Researcher: The target is a thioesterase domain-containing protein from Sistotremastrum, possibly a single domain of it: MSLPLGNIPHELKLLIISQFTTSINCSPALSRTIGGTIRIKELWINRSHRRRGADDQGLVICEMPMCDEMRSRDGGLDLTMLSAIVDLCSALSLQALALSNGGMGDGVSHNMTLTFHEVPTPKGTLRITSSTVSMSQNEMTSRCEVWEKETGGLIATAVHTKIPTATVAKL

The starting minibinder is: VVVLEDDDDLRDADDLISALRDYLSSPSRGKPMTLNIRFSLELEKEGDDRYVVATMTVWTDDGRKVTVVAAARVEDDD

The predicted pose of the binder on its target:
């Protein structure tokens, strides 16, 4: 498996992959379904010269083949599993940006809103794109989209807000 | 409303995922267009033990709502 495309250092790519793999392995449900099939394909940091990096954006592209574990019993898409994948992948853009800036990038979910679009159930490859919206000391927000790669069909869109682990540790 | 209360703990996230999957995938409920998920974490005390109580509230645009509650004991280094 080749390393992801992107403009971040090789060691950061490896670290992000390691943390992603760890997150999957901490959930037997995710490990059984997507742990061998989901791949981080691209990792980008779009740098802005304004506001000393406040407008920098993390961008992550993941892919996985559609599989039976992603199907509901009626043959459609399992929305719980899709939501779990969105939770997992939307965190990657936040993590990539935080690690590139010397932070940790870890946090817990606070809120996630997913919109499922009316499209035929995908048969090919799910392409999950994630980008950072905002990063602050107390709250991190990312946007995520799920596409069928082969058709260009938009399956879902989401906004995911997390609280950094350092903030949670003060509980 | 789905409530996961037991003497065990939050270690088994698969139980939470399974309960939510059964709820959302039920044929009698239809397919939502929008799913909203809110998470909260609170520390609770029961005797000398401290617990992290995780609450996940899920609601859909077709009017369904479920709240899942799970708790795990905090490892204590005292």
């Amino acid at each position: 498996m080749s390393l992801p495309l992107g403009n971040i250092p090789h060691e950061l790519k490896l670290l992000i992959i390691s943390q992603f793999t760890t997150s999957i392995n901490c959930s037997p449900a995710l490990s059984r379904t997507i742990g061998g099939t989901i791949r981080i394909k691209e990792l980008w940091i779009n740098r802005s010269h304004r506001r000393r990096g406040a407008d920098d954006q993390g961008l992550v592209i993941c892919e996985m083949p559609m599989c039976d574990e992603m199907r509901s019993r009626d043959g459609g898409l399992d929305l719980t599993m899709l939501s779990a994948i969105v939770d997992l992948c939307s965190a990657l853009s936040l993590q990539a940006l935080a690690l590139s800036n010397g932070g940790m990038g870890d946090g817990v979910s606070h809120n996630m809103t997913l919109t499922f679009h009316e499209v035929p159930t995908p048969k090919g490859t799910l392409r999950i794109t994630s980008s950072t919206v905002s990063m602050s000391q107390n709250e991190m927000t990312s946007r995520c989209e799920v596409w069928e790669k082969e058709t260009g069909g938009l399956i879902a869109t989401a906004v995911h807000t997390k609280i950094p682990t350092a903030t949670v540790a003060k509980l | 409303v789905v409530v996961l209360e037991d003497d065990d703990d939050l270690r088994d996230a698969d139980d939470l995922i399974s309960a939510l999957r059964d709820y959302l995938s039920s044929p009698s409920r239809g397919k939502p267009m929008t799913l909203n998920i809110r998470f909260s974490l609170e520390l609770e005390k029961e005797g000398d033990d401290r617990y992290v109580v995780a609450t996940m509230t899920v609601w859909t645009d077709d009017g369904r709502k479920v709240t899942v509650v799970a708790a795990a004991r905090v490892e204590d280094d005292d």

Modeller: All structures and binding outcomes here come from a structure prediction model, not from measurement.

Researcher: What does F39M, in the binder's first strand, do?

Modeller: It is predicted to impair binding. F39 lies against target S109 and H110, and its backbone hydrogen-bonds to that of H110. With methionine, the model cannot place the binder reliably. A flexible chain may be a poor substitute for a flat, rigid ring here.

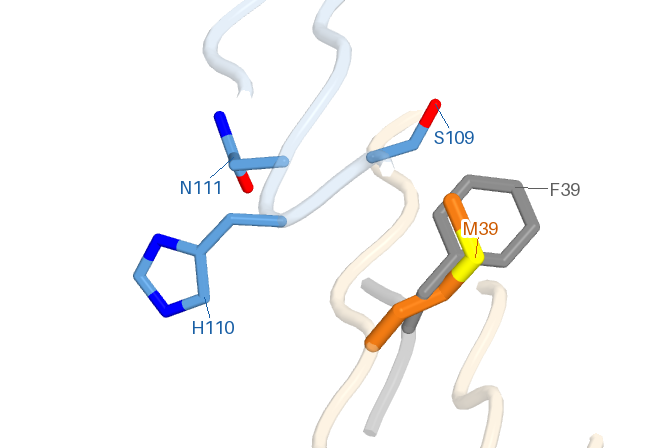
F39M beside target S109, H110 and N111, with the old side chain gray, the new one orange and target residues blue. Throughout, dashed lines are the polar contacts of just the one model drawn; a bond that most other predictions lack is treated as absent in the text.

Researcher: What about P27V, in a binder loop?

Modeller: This variant is a better predicted binder and becomes the best design so far. Neither residue keeps steady contact with the target. Elsewhere, binder L35 gains contact with target L114 and binder L41 with target V168, while binder R21 loses target M81. Removing proline's backbone constraint may let the binder settle differently, though any such effect is indirect.

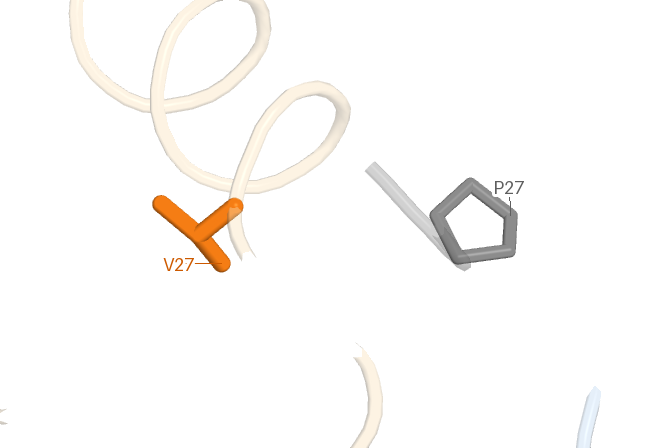
P27V, with the old binder laid onto the new pose and no target residue close enough to draw.

Researcher: With V27 in place, how does I17V+I37Y fare?

Modeller: The pair is predicted to be damaging. In the binder's first helix, I17 nestles against target A29, L30 and A84, whereas the shorter valine only grazes target T80. On the strand, Y37 keeps the backbone bond to target M112, rests against that residue and hydrogen-bonds to target S83. But the pose shifts: binder T34 gains a hydrogen bond to target T115, while binder D14 loses its bonds to target S27 and A29. A loosened helix may outweigh the strand's gains, although neither substitution can be blamed alone.

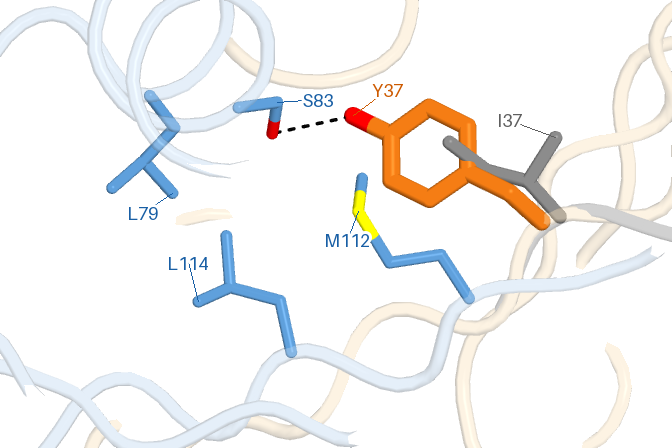
I37Y with target L79, S83, M112 and L114.

Researcher: And N36S, on the same strand?

Modeller: It is far less likely to bind, by the model. Binder N36 hydrogen-bonds to target T113, and with serine no dependable arrangement of the complex emerges. Serine can also form hydrogen bonds, but may be too short to make this one.

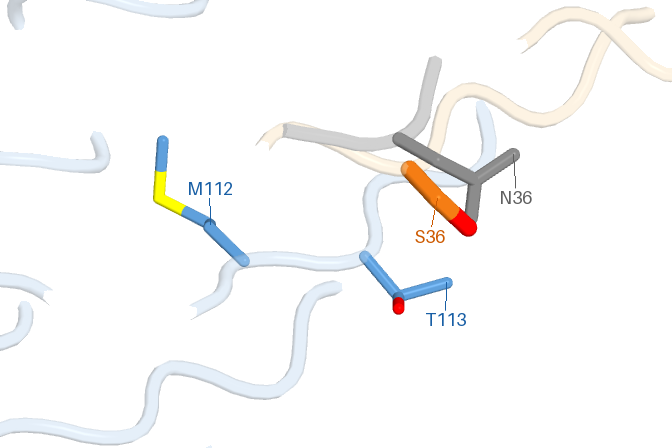
N36S near target M112 and T113.

Researcher: What happens with R38S?

Modeller: Predicted binding is greatly impaired. The strand residue R38 lies along target H110 and hydrogen-bonds to it, while the serine variant has no trustworthy placement. A small hydroxyl side chain probably cannot replace arginine's reach and surface.

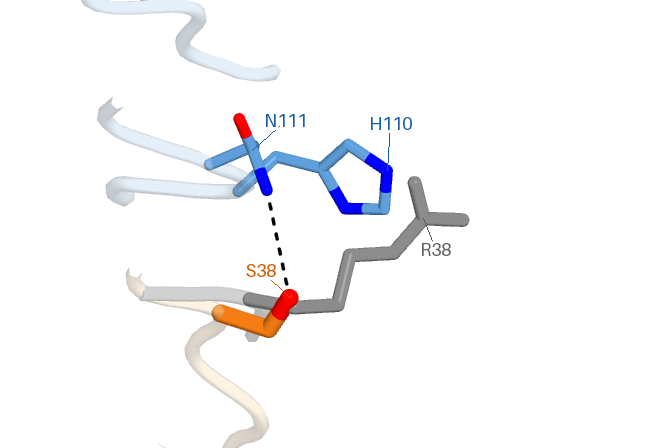
R38S near target H110 and N111.

Researcher: How does L24Q+F39L compare?

Modeller: It is a much poorer predicted binder. L24, on the binder's helix, touches target L79 and T80, and F39 covers target S109 and H110. The variant's position is too uncertain to assign new contacts. Glutamine brings a polar group to a largely nonpolar contact and leucine removes the ring, so either or both could be responsible.

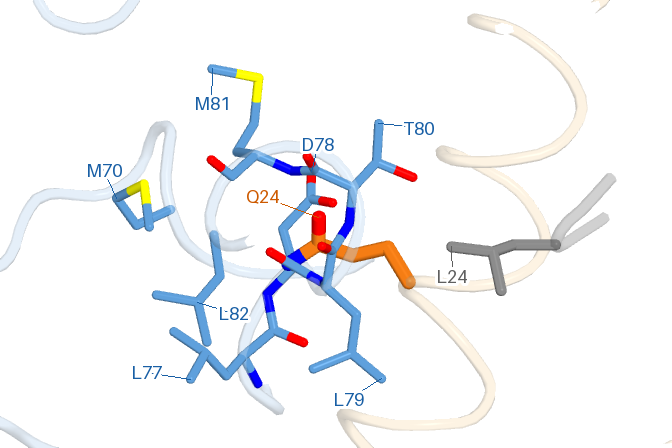
L24Q in the variant laid onto the earlier design's pose, with target M70 and L77 through L82.

Researcher: What about D14N+L16V, both in that helix?

Modeller: Together they are predicted to be very damaging. Binder D14 hydrogen-bonds to target S27 and to the backbone of target A29, while binder L16 touches target D87. The model finds no convincing way to dock the variant. Asparagine is a weaker hydrogen-bond acceptor than aspartate, and valine suits helices less than leucine does, but their effects cannot be separated.

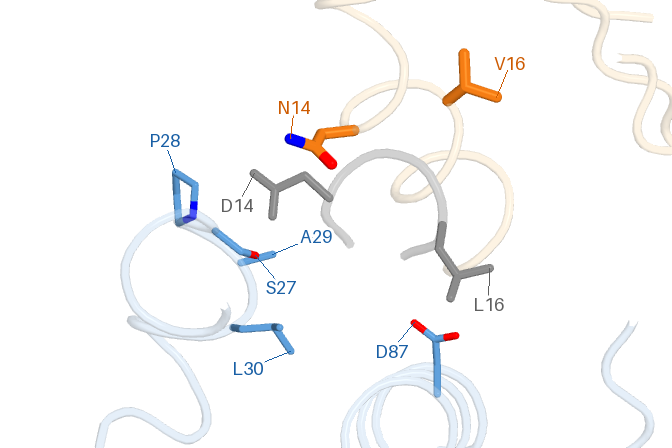
D14N+L16V laid onto the earlier design's pose, with target S27, P28, A29, L30 and D87.

Researcher: What does threonine do at position 39, as F39T?

Modeller: It makes binding far less likely, by the model. Phenylalanine's contacts with target S109 and H110 give way to an unresolved placement. Threonine generally suits strands, so the likelier problem is the missing ring, which methionine and leucine also lack.

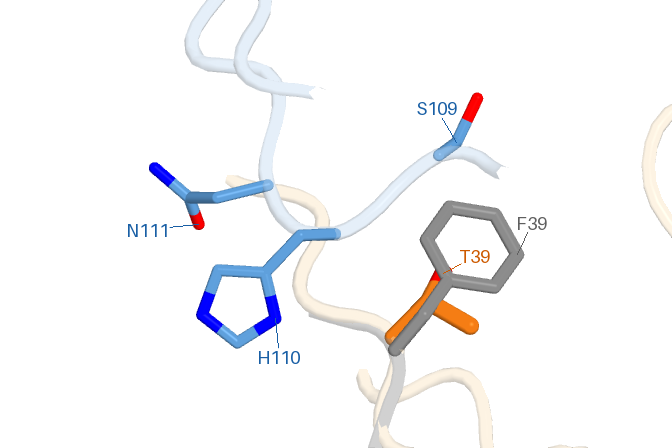
F39T beside target S109, H110 and N111.

Researcher: And L20D+P32A?

Modeller: This variant is predicted to impair binding severely. The binder's helical L20 rests against target T80, and its loop residue P32 against target L79. After the substitutions, the model cannot settle on a bound position. Burying aspartate's charge would be costly, and alanine offers less surface and rigidity than proline, so both are plausible causes.

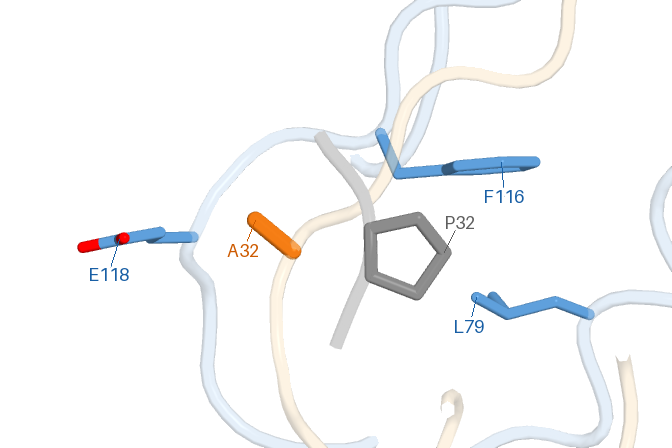
P32A in the variant laid onto the earlier design's pose, with target L79, F116 and E118.

Researcher: How does R11T+L35R come out?

Modeller: As a far poorer predicted binder, with no reliable docking. R11, in a binder loop, only brushes target S109. The strand residue L35 pairs its backbone with target L114 and sits against both L114 and F116. A charged arginine seems ill suited to these hydrophobic neighbours, though R11T may contribute too.

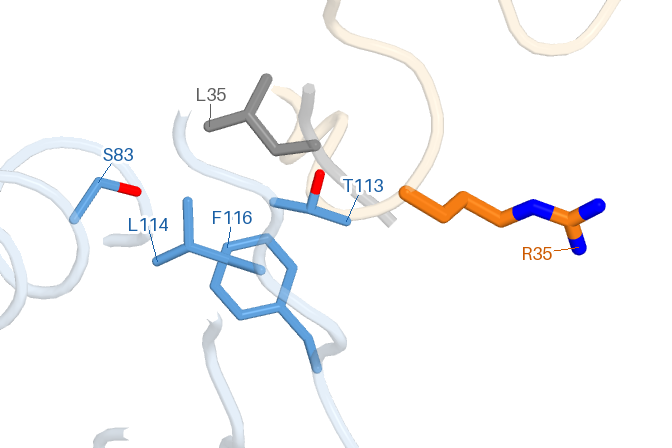
L35R in the variant laid onto the earlier design's pose, with target S83, T113, L114 and F116.

Researcher: What is the outcome for I17M+L41Y?

Modeller: The pair is predicted to be advantageous and becomes the best design so far. Binder M17 keeps isoleucine's contacts with target L30 and A84, though not A29 in this model. On the strand, L41 touches target V168, whereas Y41 lies against target V108 and S109 and hydrogen-bonds to the S109 backbone. Binder V1 also picks up contact with target D87. Tyrosine's combination of ring and hydrogen bond is an appealing explanation, but methionine may share the credit.

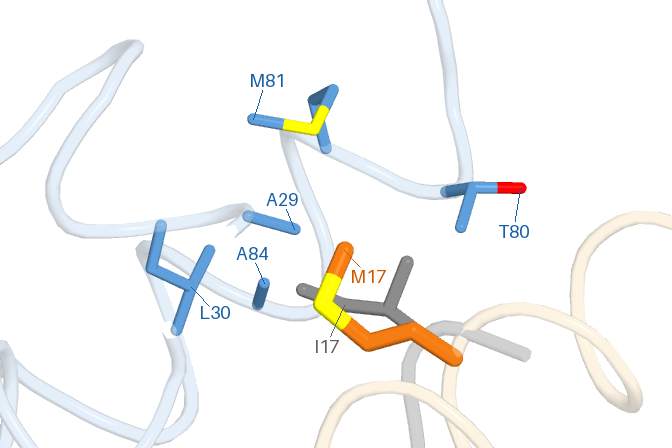
I17M among target A29, L30, T80, M81 and A84.

Researcher: Keeping those, what does A13M+L16K do?

Modeller: It is predicted to improve binding and is carried forward. In the design it is made from, neither helix position has a steady target contact. M13 now reaches target L30, A84 and D87, while K16 forms a salt bridge with D87 and a hydrogen bond to target S109. Binder R11 gains contact with target V108 and binder D14 with target S27, as binder V1 lets go of D87. The longer side chains plausibly add both nonpolar contact and charge pairing, in unknown shares.

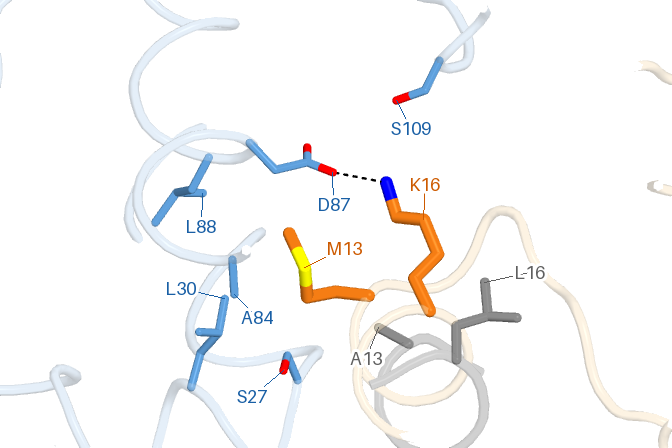
A13M+L16K with target S27, L30, A84, D87, L88 and S109.

Researcher: And R29T, in the binder loop that holds V27?

Modeller: This variant is more likely to bind, by the model, so it is now the best design so far. Neither arginine nor threonine touches the target consistently, and the contacts do not explain the gain.

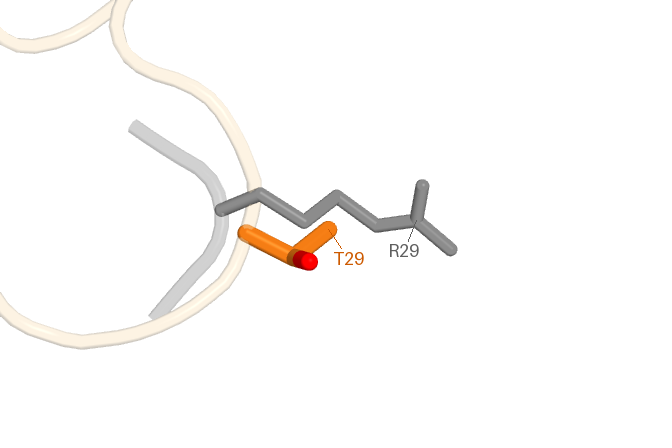
R29T, with no target residue close enough to draw.

Researcher: What about M33G, just before the binder's first strand?

Modeller: It is predicted to be highly damaging. Glycine keeps the backbone bond to target F116 but loses methionine's contact with target E118. Binder P32 gains contact with F116, while binder M13 loses target S27 and binder M17 loses target A29, which it touches in the best design so far. The missing side chain and a floppier entry to the strand may both matter.

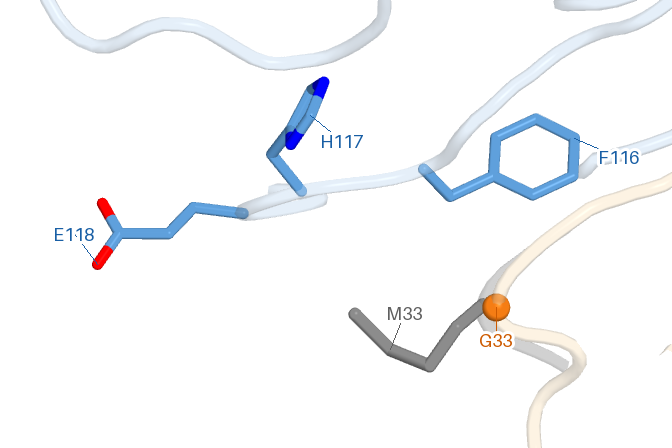
M33G beside target F116, H117 and E118.

Researcher: How does F39Y fare?

Modeller: It is predicted to be tolerated, with about the same result, so F39 stays. Tyrosine retains the contacts with target S109 and H110 and the backbone bond to H110. Given the methionine, leucine and threonine variants, this suggests that the aromatic ring matters and the hydroxyl adds little.

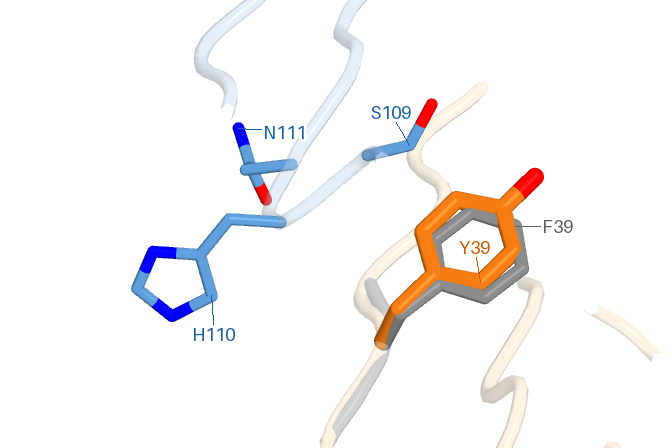
F39Y beside target S109, H110 and N111.

Researcher: And M33G+V52L?

Modeller: That is a much poorer predicted binder. G33 again keeps the backbone bond to target F116 and loses target E118, with the same changes elsewhere. In the binder's second strand, V52 has no steady target contact, and leucine only skims target V168. Since M33G alone is similarly damaging in the predictions, it probably drives this result, and V52L does not rescue it.

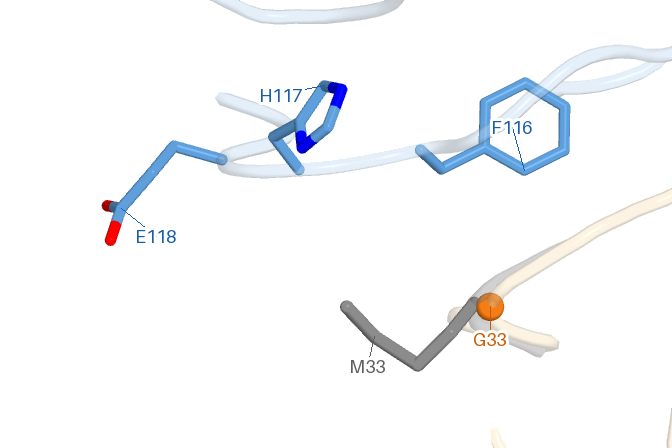
M33G from this variant, with target F116, H117 and E118.

Researcher: Which design is best overall?

Modeller: The one carrying A13M+L16K+I17M+P27V+R29T+L41Y. It is a far better predicted binder than the start, and the model is confident of its interface. Its sequence is: VVVLEDDDDLRDMDDKMSALRDYLSSVSTGKPMTLNIRFSYELEKEGDDRYVVATMTVWTDDGRKVTVVAAARVEDDD

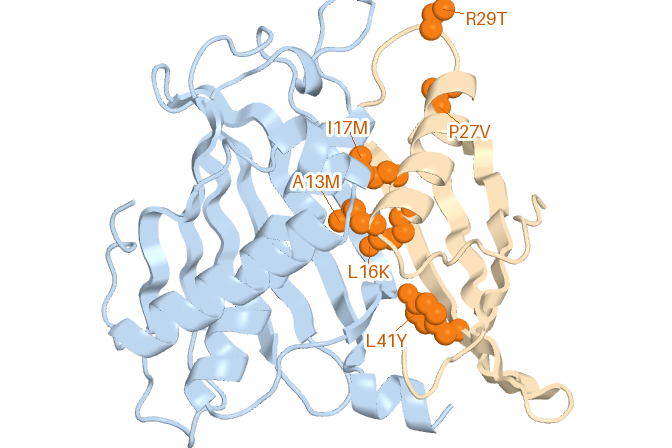
The whole final complex, with the target pale blue, the binder pale orange and side chains that differ from the start as orange spheres.

Researcher: What does this target want from a binder?

Modeller: The predictions favor a strand paired with the target's own, through backbone bonds from binder positions 33, 35, 37 and 39 to target F116, L114, M112 and H110. Along it, they favor methionine over glycine at 33, hydrophobic leucine at 35, an aromatic ring at 39 and tyrosine at 41 against target V108, S109 and I163. Asparagine at 36 and arginine at 38 are preferred to serine, although R38 has no steady contact in the final model.

They also favor a helix presenting sizeable nonpolar side chains: M13 and M17 toward target L30 and A84, and L24 toward target L79 and T80. Polar partners complete it, with binder D14 at target S27 and A29, binder K16 at target D87, and binder R21 at target D78. Away from the interface, valine at 27 and threonine at 29 are preferred for unclear reasons.

The predictions disfavor shortening the strand's contacting side chains, removing the ring at 39, and putting charged or polar groups at 20, 24 or 35. That last point, like the preferences at 13, 14, 16, 17 and 41, rests on paired substitutions and is less certain.